# Designing a minibinder against the bactofilin CcmA

Target, protein CcmA of the bactofilin family, from Bacteroidota: MFTQEKRSKFSSEGSKDQNKIAQGTKIIGNLEAKGCFRIDGIVEGNVKTPGKVVIGKDGFIKGYLECENADIEGKFIGKLLIKNTLSLRSTALIEGEAIVAKLTVEPGATFNATCSMKGGVKTINNERGGQEQTQKGKEKSA

Starting minibinder, 77 residues: GPPGEEVVFPASFNSITEALDYIAERYKDKDFVMNINLKPDGGIIDVIVYEPDKPEPEIYRYTLRKLKNGDWLLRRQ

Modelled complex:
């Protein structure tokens, strides 16, 4: 029973399993797993894993994606919550909202979303309201 | 016009990622989000900054354009 016995020293977790949604498949609902996902079909709903998600060129997720790292060649519409890196390949098309720690973008990608980079812009105390604001082009030119 | 003493802020980067990282670093001490609209040859990045004493956010618009040599030119409006 200790097939892996050694391990556990901290081993890696769930990362060895990959859940593939083949091209031509459409799922309406929620996908949750401990392992990674490879999406080459269509998912309408929520996808959640502590692992990696890859959306292939013909893949499409509409709804919500929460994962550690995502690598997208295909299409996503909705809300992305990526705990570390969101990588957009040249054919990617993303619309909606994204919360990521790091965003990488290959030339050619289409990315139309509001993006919050929590890892790089951790503002713990967000104090909005009550203060002097704003004008377009806050910076003064020389 | 004259009241628009806006600074043209051209900066050249090897990649879109580096341009976005530059913007994120520039606003790292602010509460901000980026509204990003990118297409294959460039796009628009609006940095929306929320400040505690202001009822409306400030919006800073950047344009990103691909150059002939493959680099990316970032301008501030």
């Amino acid at each position: 029973m200790f097939t892996q016995e050694k391990r556990s020293k901290f081993s890696s977790e769930g990362s060895k399993d990959q859940n593939k949604i083949a091209q031509g498949t459409k799922i309406i609902g929620n996908l949750e797993a401990k392992g990674c996902f490879r999406i080459d079909g269509i998912v309408e709903g929520n996808v959640k894993t502590p692992g990696k998600v890859v959306i292939g060129k013909d893949g499409f997720i509409k709804g919500y994606l929460e994962c550690e790292n995502a690598d997208i060649e295909g299409k996503f519409i909705g809300k992305l919550l990526i705990k570390n890196t969101l990588s957009l390949r040249s054919t990617a098309l993303i619309e909606g909202e994204a919360i990521v720690a790091k965003l990488t973008v290959e030339p050619g990608a289409t990315f139309n979303a509001t993006c919050s980079m929590k890892g790089g812009v951790k503002t713990i105390n967000n104090e909005r309201g009550g203060q002097e604001q704003t004008q377009k082009g806050k910076e003064k030119s020389a | 016009g004259p009241p628009g003493e806006e600074v043209v802020f051209p900066a050249s980067f090897n990649s879109i990622t580096e341009a976005l990282d530059y913007i994120a670093e520039r606003y790292k001490d602010k509460d901000f989000v980026m509204n990003i609209n990118l297409k294959p040859d460039g796009g628009i990045i609006d940095v929306i900054v929320y400040e505690p004493d202001k009822p409306e956010p400030e919006i800073y618009r950047y344009t990103l354009r691909k150059l002939k040599n493959g680099d990316w030119l970032l301008r501030r409006q």

In the starting model, the binder's second strand paired with a target strand: binder Met34, Ile36 and Leu38 made backbone hydrogen bonds to target Cys115, Ala113 and Phe111, respectively. Alongside, Ile16, Thr17 and Leu20 of the binder's first helix rested on the target stretch from Leu103 to Val105, and binder Asp21 formed a salt bridge with target Lys102. Every structure and outcome here was computed, and none was measured.

1. The first variant changed binder arginine 26 to leucine, in the helix, and lysine 30 to tyrosine, in a loop. Neither original residue had a lasting contact with the target. Predicted binding improved over the starting design, and both mutations were carried forward. The binder shifted on the target, but neither new side chain made a steady contact, so the contacts did not explain the gain, and neither mutation could be credited alone.

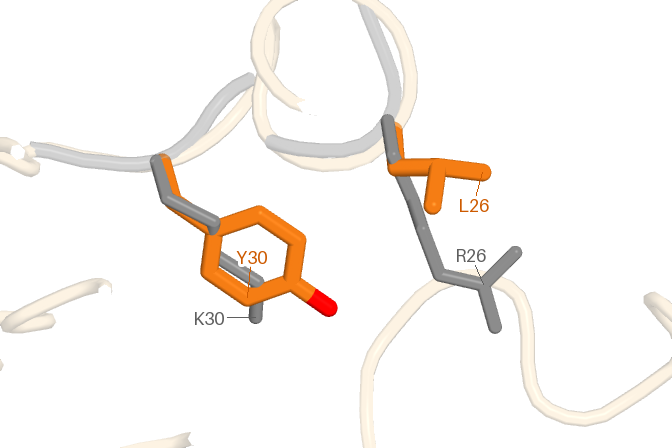
Lysine 30 to tyrosine and arginine 26 to leucine, with old side chains gray and new ones orange; target residues, blue in close-ups, are too distant to appear here. Only one of the repeated predictions is pictured each time, with dashes for its possible hydrogen bonds; some don't hold up in repeat predictions, and the text doesn't count them.

2. Binder asparagine 35, which lay against target Thr114 from the pairing strand, was changed to alanine. This variant scored below the best design so far. Ala35 only grazed target Ala113 and Thr114, and although binder Phe32 gained packing on target Met117, this apparently did not make up for the shortened side chain.

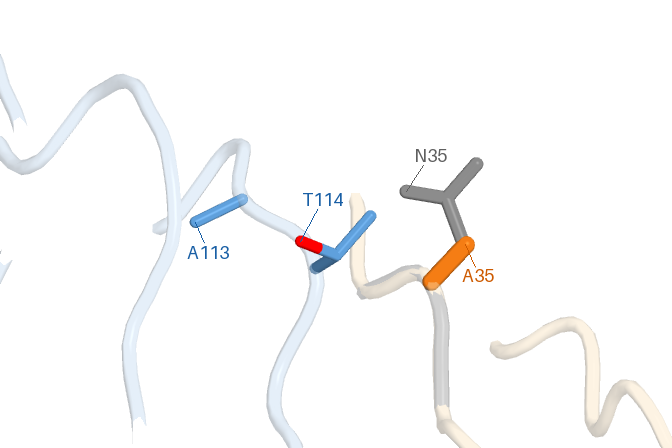
Asparagine 35 to alanine, with target Ala113 and Thr114.

3. In a binder loop, tyrosine 50, which had no stable target contact, was changed to phenylalanine. Predicted binding was essentially unchanged, and tyrosine stayed. The pose moved, but Phe50 found no steady partner either, suggesting that the hydroxyl group mattered little.

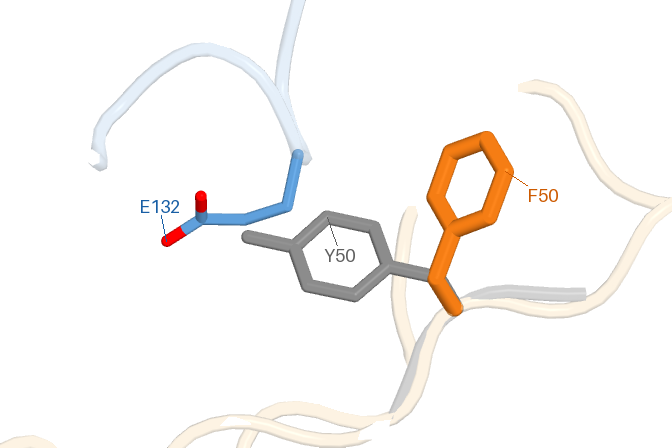
Tyrosine 50 to phenylalanine, with target Glu132.

4. The same noncontacting tyrosine 50 was next changed to leucine. The variant scored about level with the best design so far and was not kept. Leu50 also made no lasting contact in a shifted pose, so the aromatic ring seemed dispensable too.

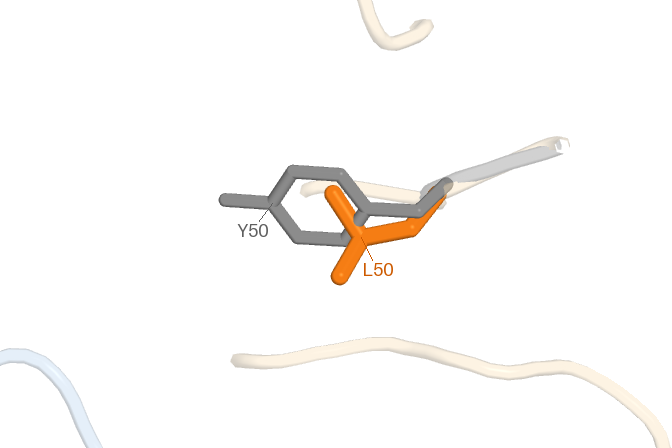
Tyrosine 50 to leucine, with no target residue near enough to show.

5. Aspartate 21 to asparagine altered a binder helix residue that by now only brushed target Lys102 and Leu103. Predicted binding was greatly reduced, and the binder could not be placed reliably. Asparagine has nearly the same shape but no charge, so attraction to the positive Lys102 may have mattered even without a steady salt bridge.

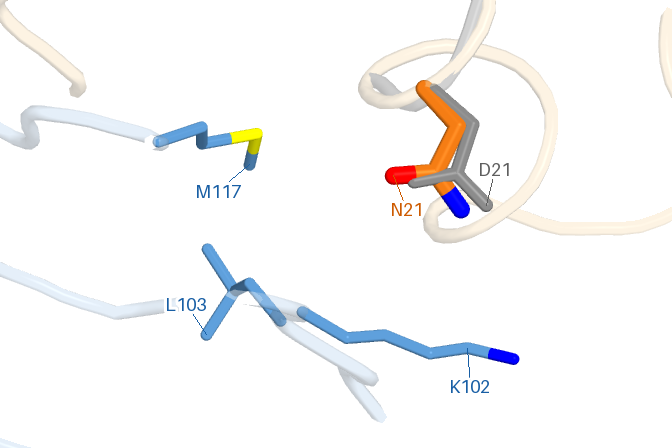
Aspartate 21 to asparagine, with target Lys102, Leu103 and Met117.

6. Binder asparagine 35, resting on target Thr114, was changed to glycine. The result scored below the best design so far. Like alanine, glycine kept only faint contact with target Ala113 and Thr114. Both results suggested that this position benefited from a side chain long enough to lie against the threonine.

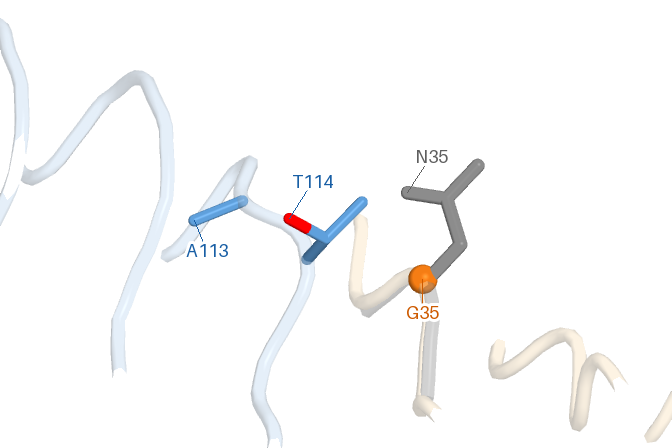
Asparagine 35 to glycine, with target Ala113 and Thr114.

7. Isoleucine 36 to arginine changed the middle of the binder's pairing strand, where isoleucine packed against target Phe111 and shared a backbone hydrogen bond with Ala113. The variant scored far below the best design so far. No dependable pose emerged, probably because a long, charged side chain was a poor match for this hydrophobic patch.

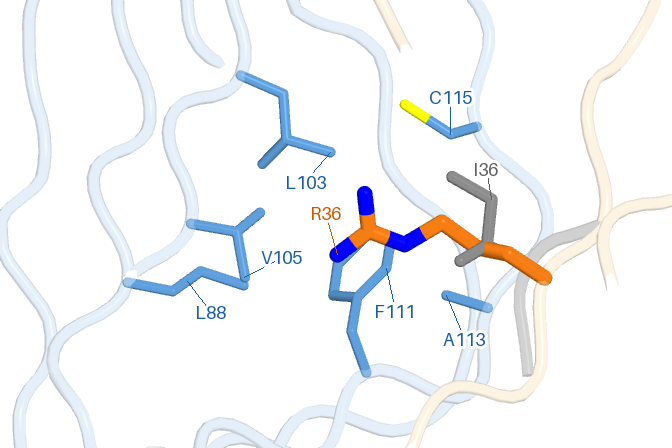
Isoleucine 36 to arginine, with target Leu88, Leu103, Val105, Phe111, Ala113 and Cys115.

8. Binder leucine 38, whose backbone hydrogen-bonded to target Phe111 and Asn112, was changed to phenylalanine. Predicted binding fell sharply, leaving the binder's placement uncertain. Phenylalanine can make the same backbone bonds, so the likely difficulty was fitting its bulky, rigid ring beside the paired strands.

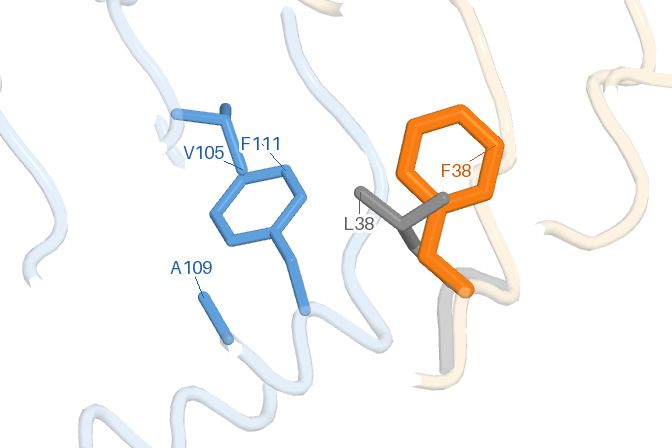
Leucine 38 to phenylalanine, with target Val105, Ala109 and Phe111.

9. This variant combined alanine 24 to phenylalanine, in the binder's helix, with phenylalanine 32 to asparagine, in its second strand. Ala24 had lightly touched target Met117, while Phe32 had no steady contact. Predicted binding was reduced. Phe24 packed against Met117, Asn32 grazed target Ser116 and binder Ile36 gained packing on target Cys115, but binder Met34 and Trp72 lost theirs on target Met117 and Pro107. The new ring may have displaced Met34, although either mutation could have caused the decline.

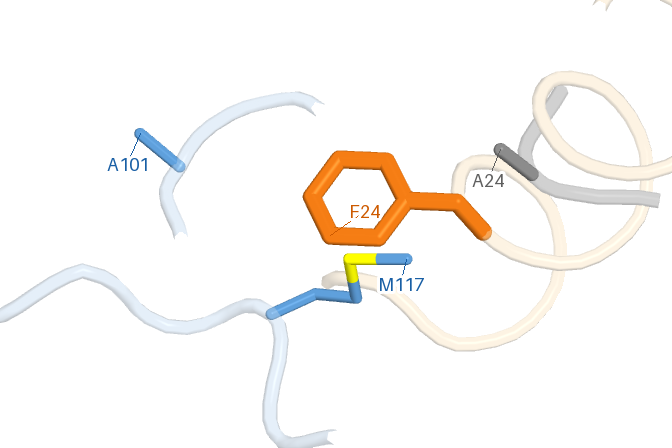
Alanine 24 to phenylalanine, with target Ala101 and Met117.

10. Asparagine 37, a binder strand residue hydrogen-bonded to target Asn112, was changed to isoleucine. This scored below the best design so far. Ile37 merely skimmed target Ala113 and Thr114, the backbone bonds from binder Met34 and Ile36 were lost, and binder Trp72 left target Pro107. Binder Phe32 and Ile36 gained packing on target Gly119 and Cys115, but the polar link to Asn112 had probably helped keep the strands aligned.

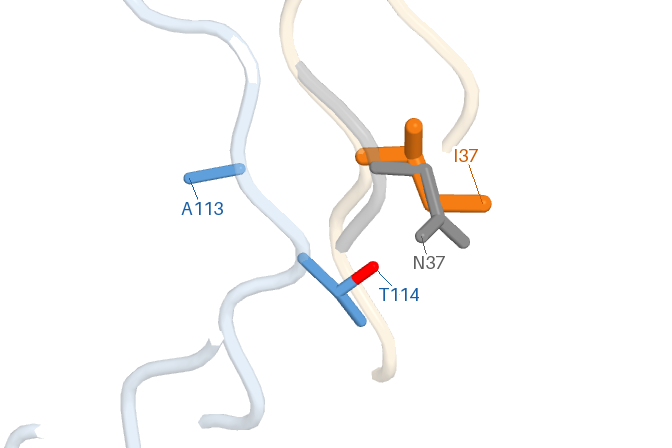
Asparagine 37 to isoleucine, with target Ala113 and Thr114.

11. In the binder's helix, isoleucine 16, which sat against target Val105, was changed to arginine. Predicted binding was reduced. Arg16 hydrogen-bonded to the backbone of target Glu106 and Ala109, and binder Leu38 now packed against Val105, while binder Leu20 and Trp72 lost their packing on target Leu103 and Pro107. The new polar bonds, which must compete with water, seemed a poor exchange for isoleucine's hydrophobic fit.

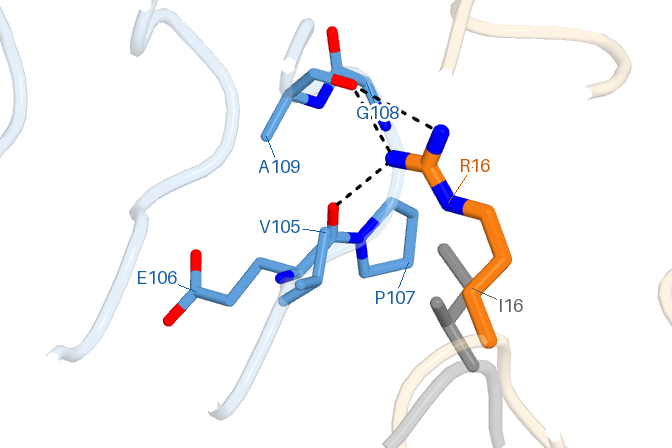
Isoleucine 16 to arginine, with target residues Val105 through Ala109.

12. Glycine 43 to alanine added a methyl group in the binder's third strand, at a position without steady target contact. The variant scored above the best design so far and replaced it. Ala43 made no lasting contact either, and binder Leu20 and Trp72 lost their packing on target Leu103 and Pro107, so the contacts did not account for the gain. Alanine may have steadied the strand, being less flexible than glycine.

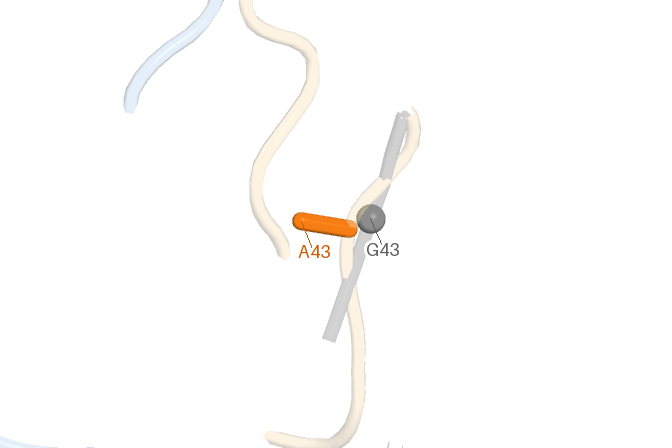
Glycine 43 to alanine, with no target residue near enough to show.

13. Binder alanine 24, still in light contact with target Met117, was changed to methionine. A large reduction in predicted binding followed, with no trustworthy pose. This helix position probably had little room for a large side chain, a reading consistent with the earlier variant containing Phe24.

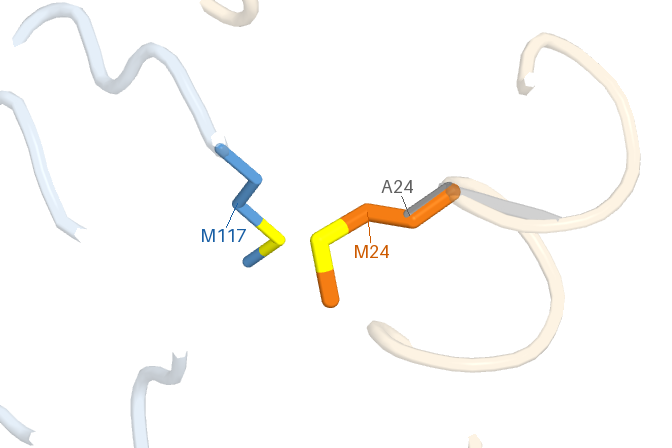
Alanine 24 to methionine, with target Met117.

14. Leucine 20 to isoleucine reshaped a binder helix residue that now only grazed target Leu103 and Val105. It scored far below the best design so far. Ile20 did pack against Leu103 in a shifted pose, so lost contact was no clear explanation. Isoleucine branches next to the backbone, which may have suited the helix or the binder's core less well.

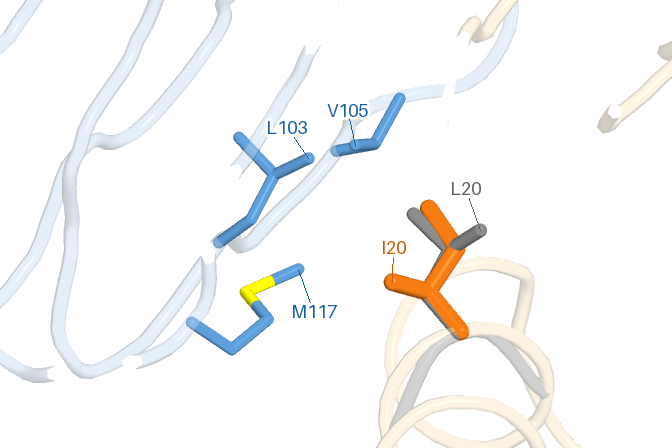
Leucine 20 to isoleucine, with target Leu103, Val105 and Met117.

15. Valine 33 to alanine and leucine 38 to proline were made together in the binder's pairing strand. Val33 had brushed target Thr114, Cys115 and Ser116, while Leu38 both packed against target Phe111 and bonded to its backbone. Predicted binding was greatly reduced, and the model gave no reliable placement. Proline lacks the amide hydrogen used in strand pairing and was the likelier cause, but neither mutation was tested alone.

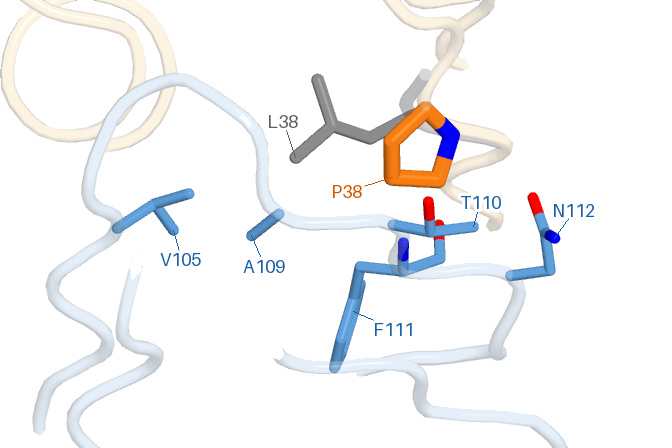
Leucine 38 to proline, with target Val105 and Ala109 through Asn112.

16. Binder phenylalanine 13, a loop residue with no steady target contact, was changed to lysine. Predicted binding improved greatly, and the mutation was kept. Lys13 lightly touched target Val105, Glu106 and Pro107, and as the pose shifted, binder Ile16 gained packing on Pro107. Attraction between the lysine and the negative Glu106 may have drawn this end of the helix toward the target loop.

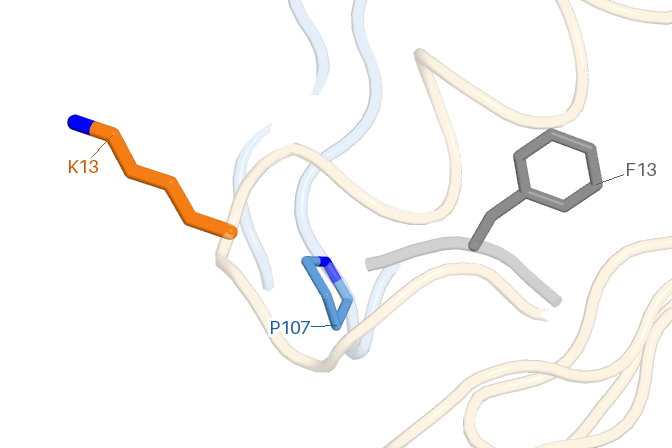
Phenylalanine 13 to lysine, with target Pro107.

The best design overall was variant 16, which scored far above the start and had a confidently predicted interface. It carried phenylalanine 13 to lysine, arginine 26 to leucine, lysine 30 to tyrosine and glycine 43 to alanine.

Final sequence: GPPGEEVVFPASKNSITEALDYIAELYKDYDFVMNINLKPDGAIIDVIVYEPDKPEPEIYRYTLRKLKNGDWLLRRQ

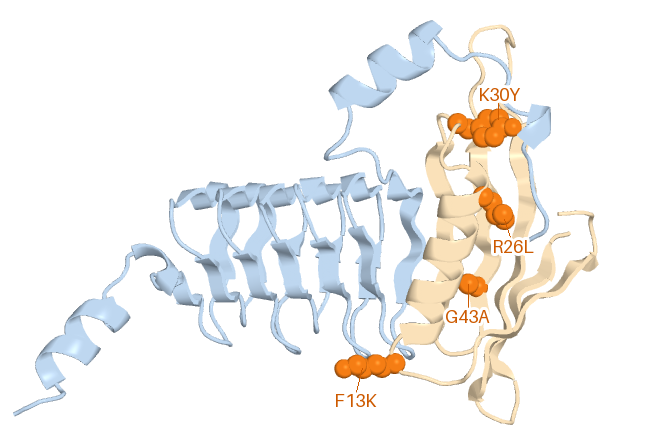
The whole final complex, with the target pale blue, the binder pale orange and the side chains that differ from the start as orange spheres.

Against this target, the predictions favored a binder strand paired through Met34, Ile36 and Leu38, with aliphatic or methionine side chains covering target Phe111 and Met117. Between them, asparagine was preferred at binder positions 35 and 37, near target Thr114 and Asn112. In the helix, hydrophobic Ile16 covered target Val105 and Pro107, while Thr17 lay on target Thr104 and hydrogen-bonded to the Val105 backbone. Binder Tyr30 and Pro40 completed the interface at target Lys136 and Gly108.

Around this core, the predictions favored a binder with lysine at 13, leucine at 20, negatively charged aspartate at 21 and alanine at 24 and 43, while position 50 tolerated both replacements tried. They argued against arginine at 16 or 36, isoleucine at 20 or 37, loss of the charge at 21, a very small residue at 35, added bulk at 24 or 38 and, probably, proline in the pairing strand.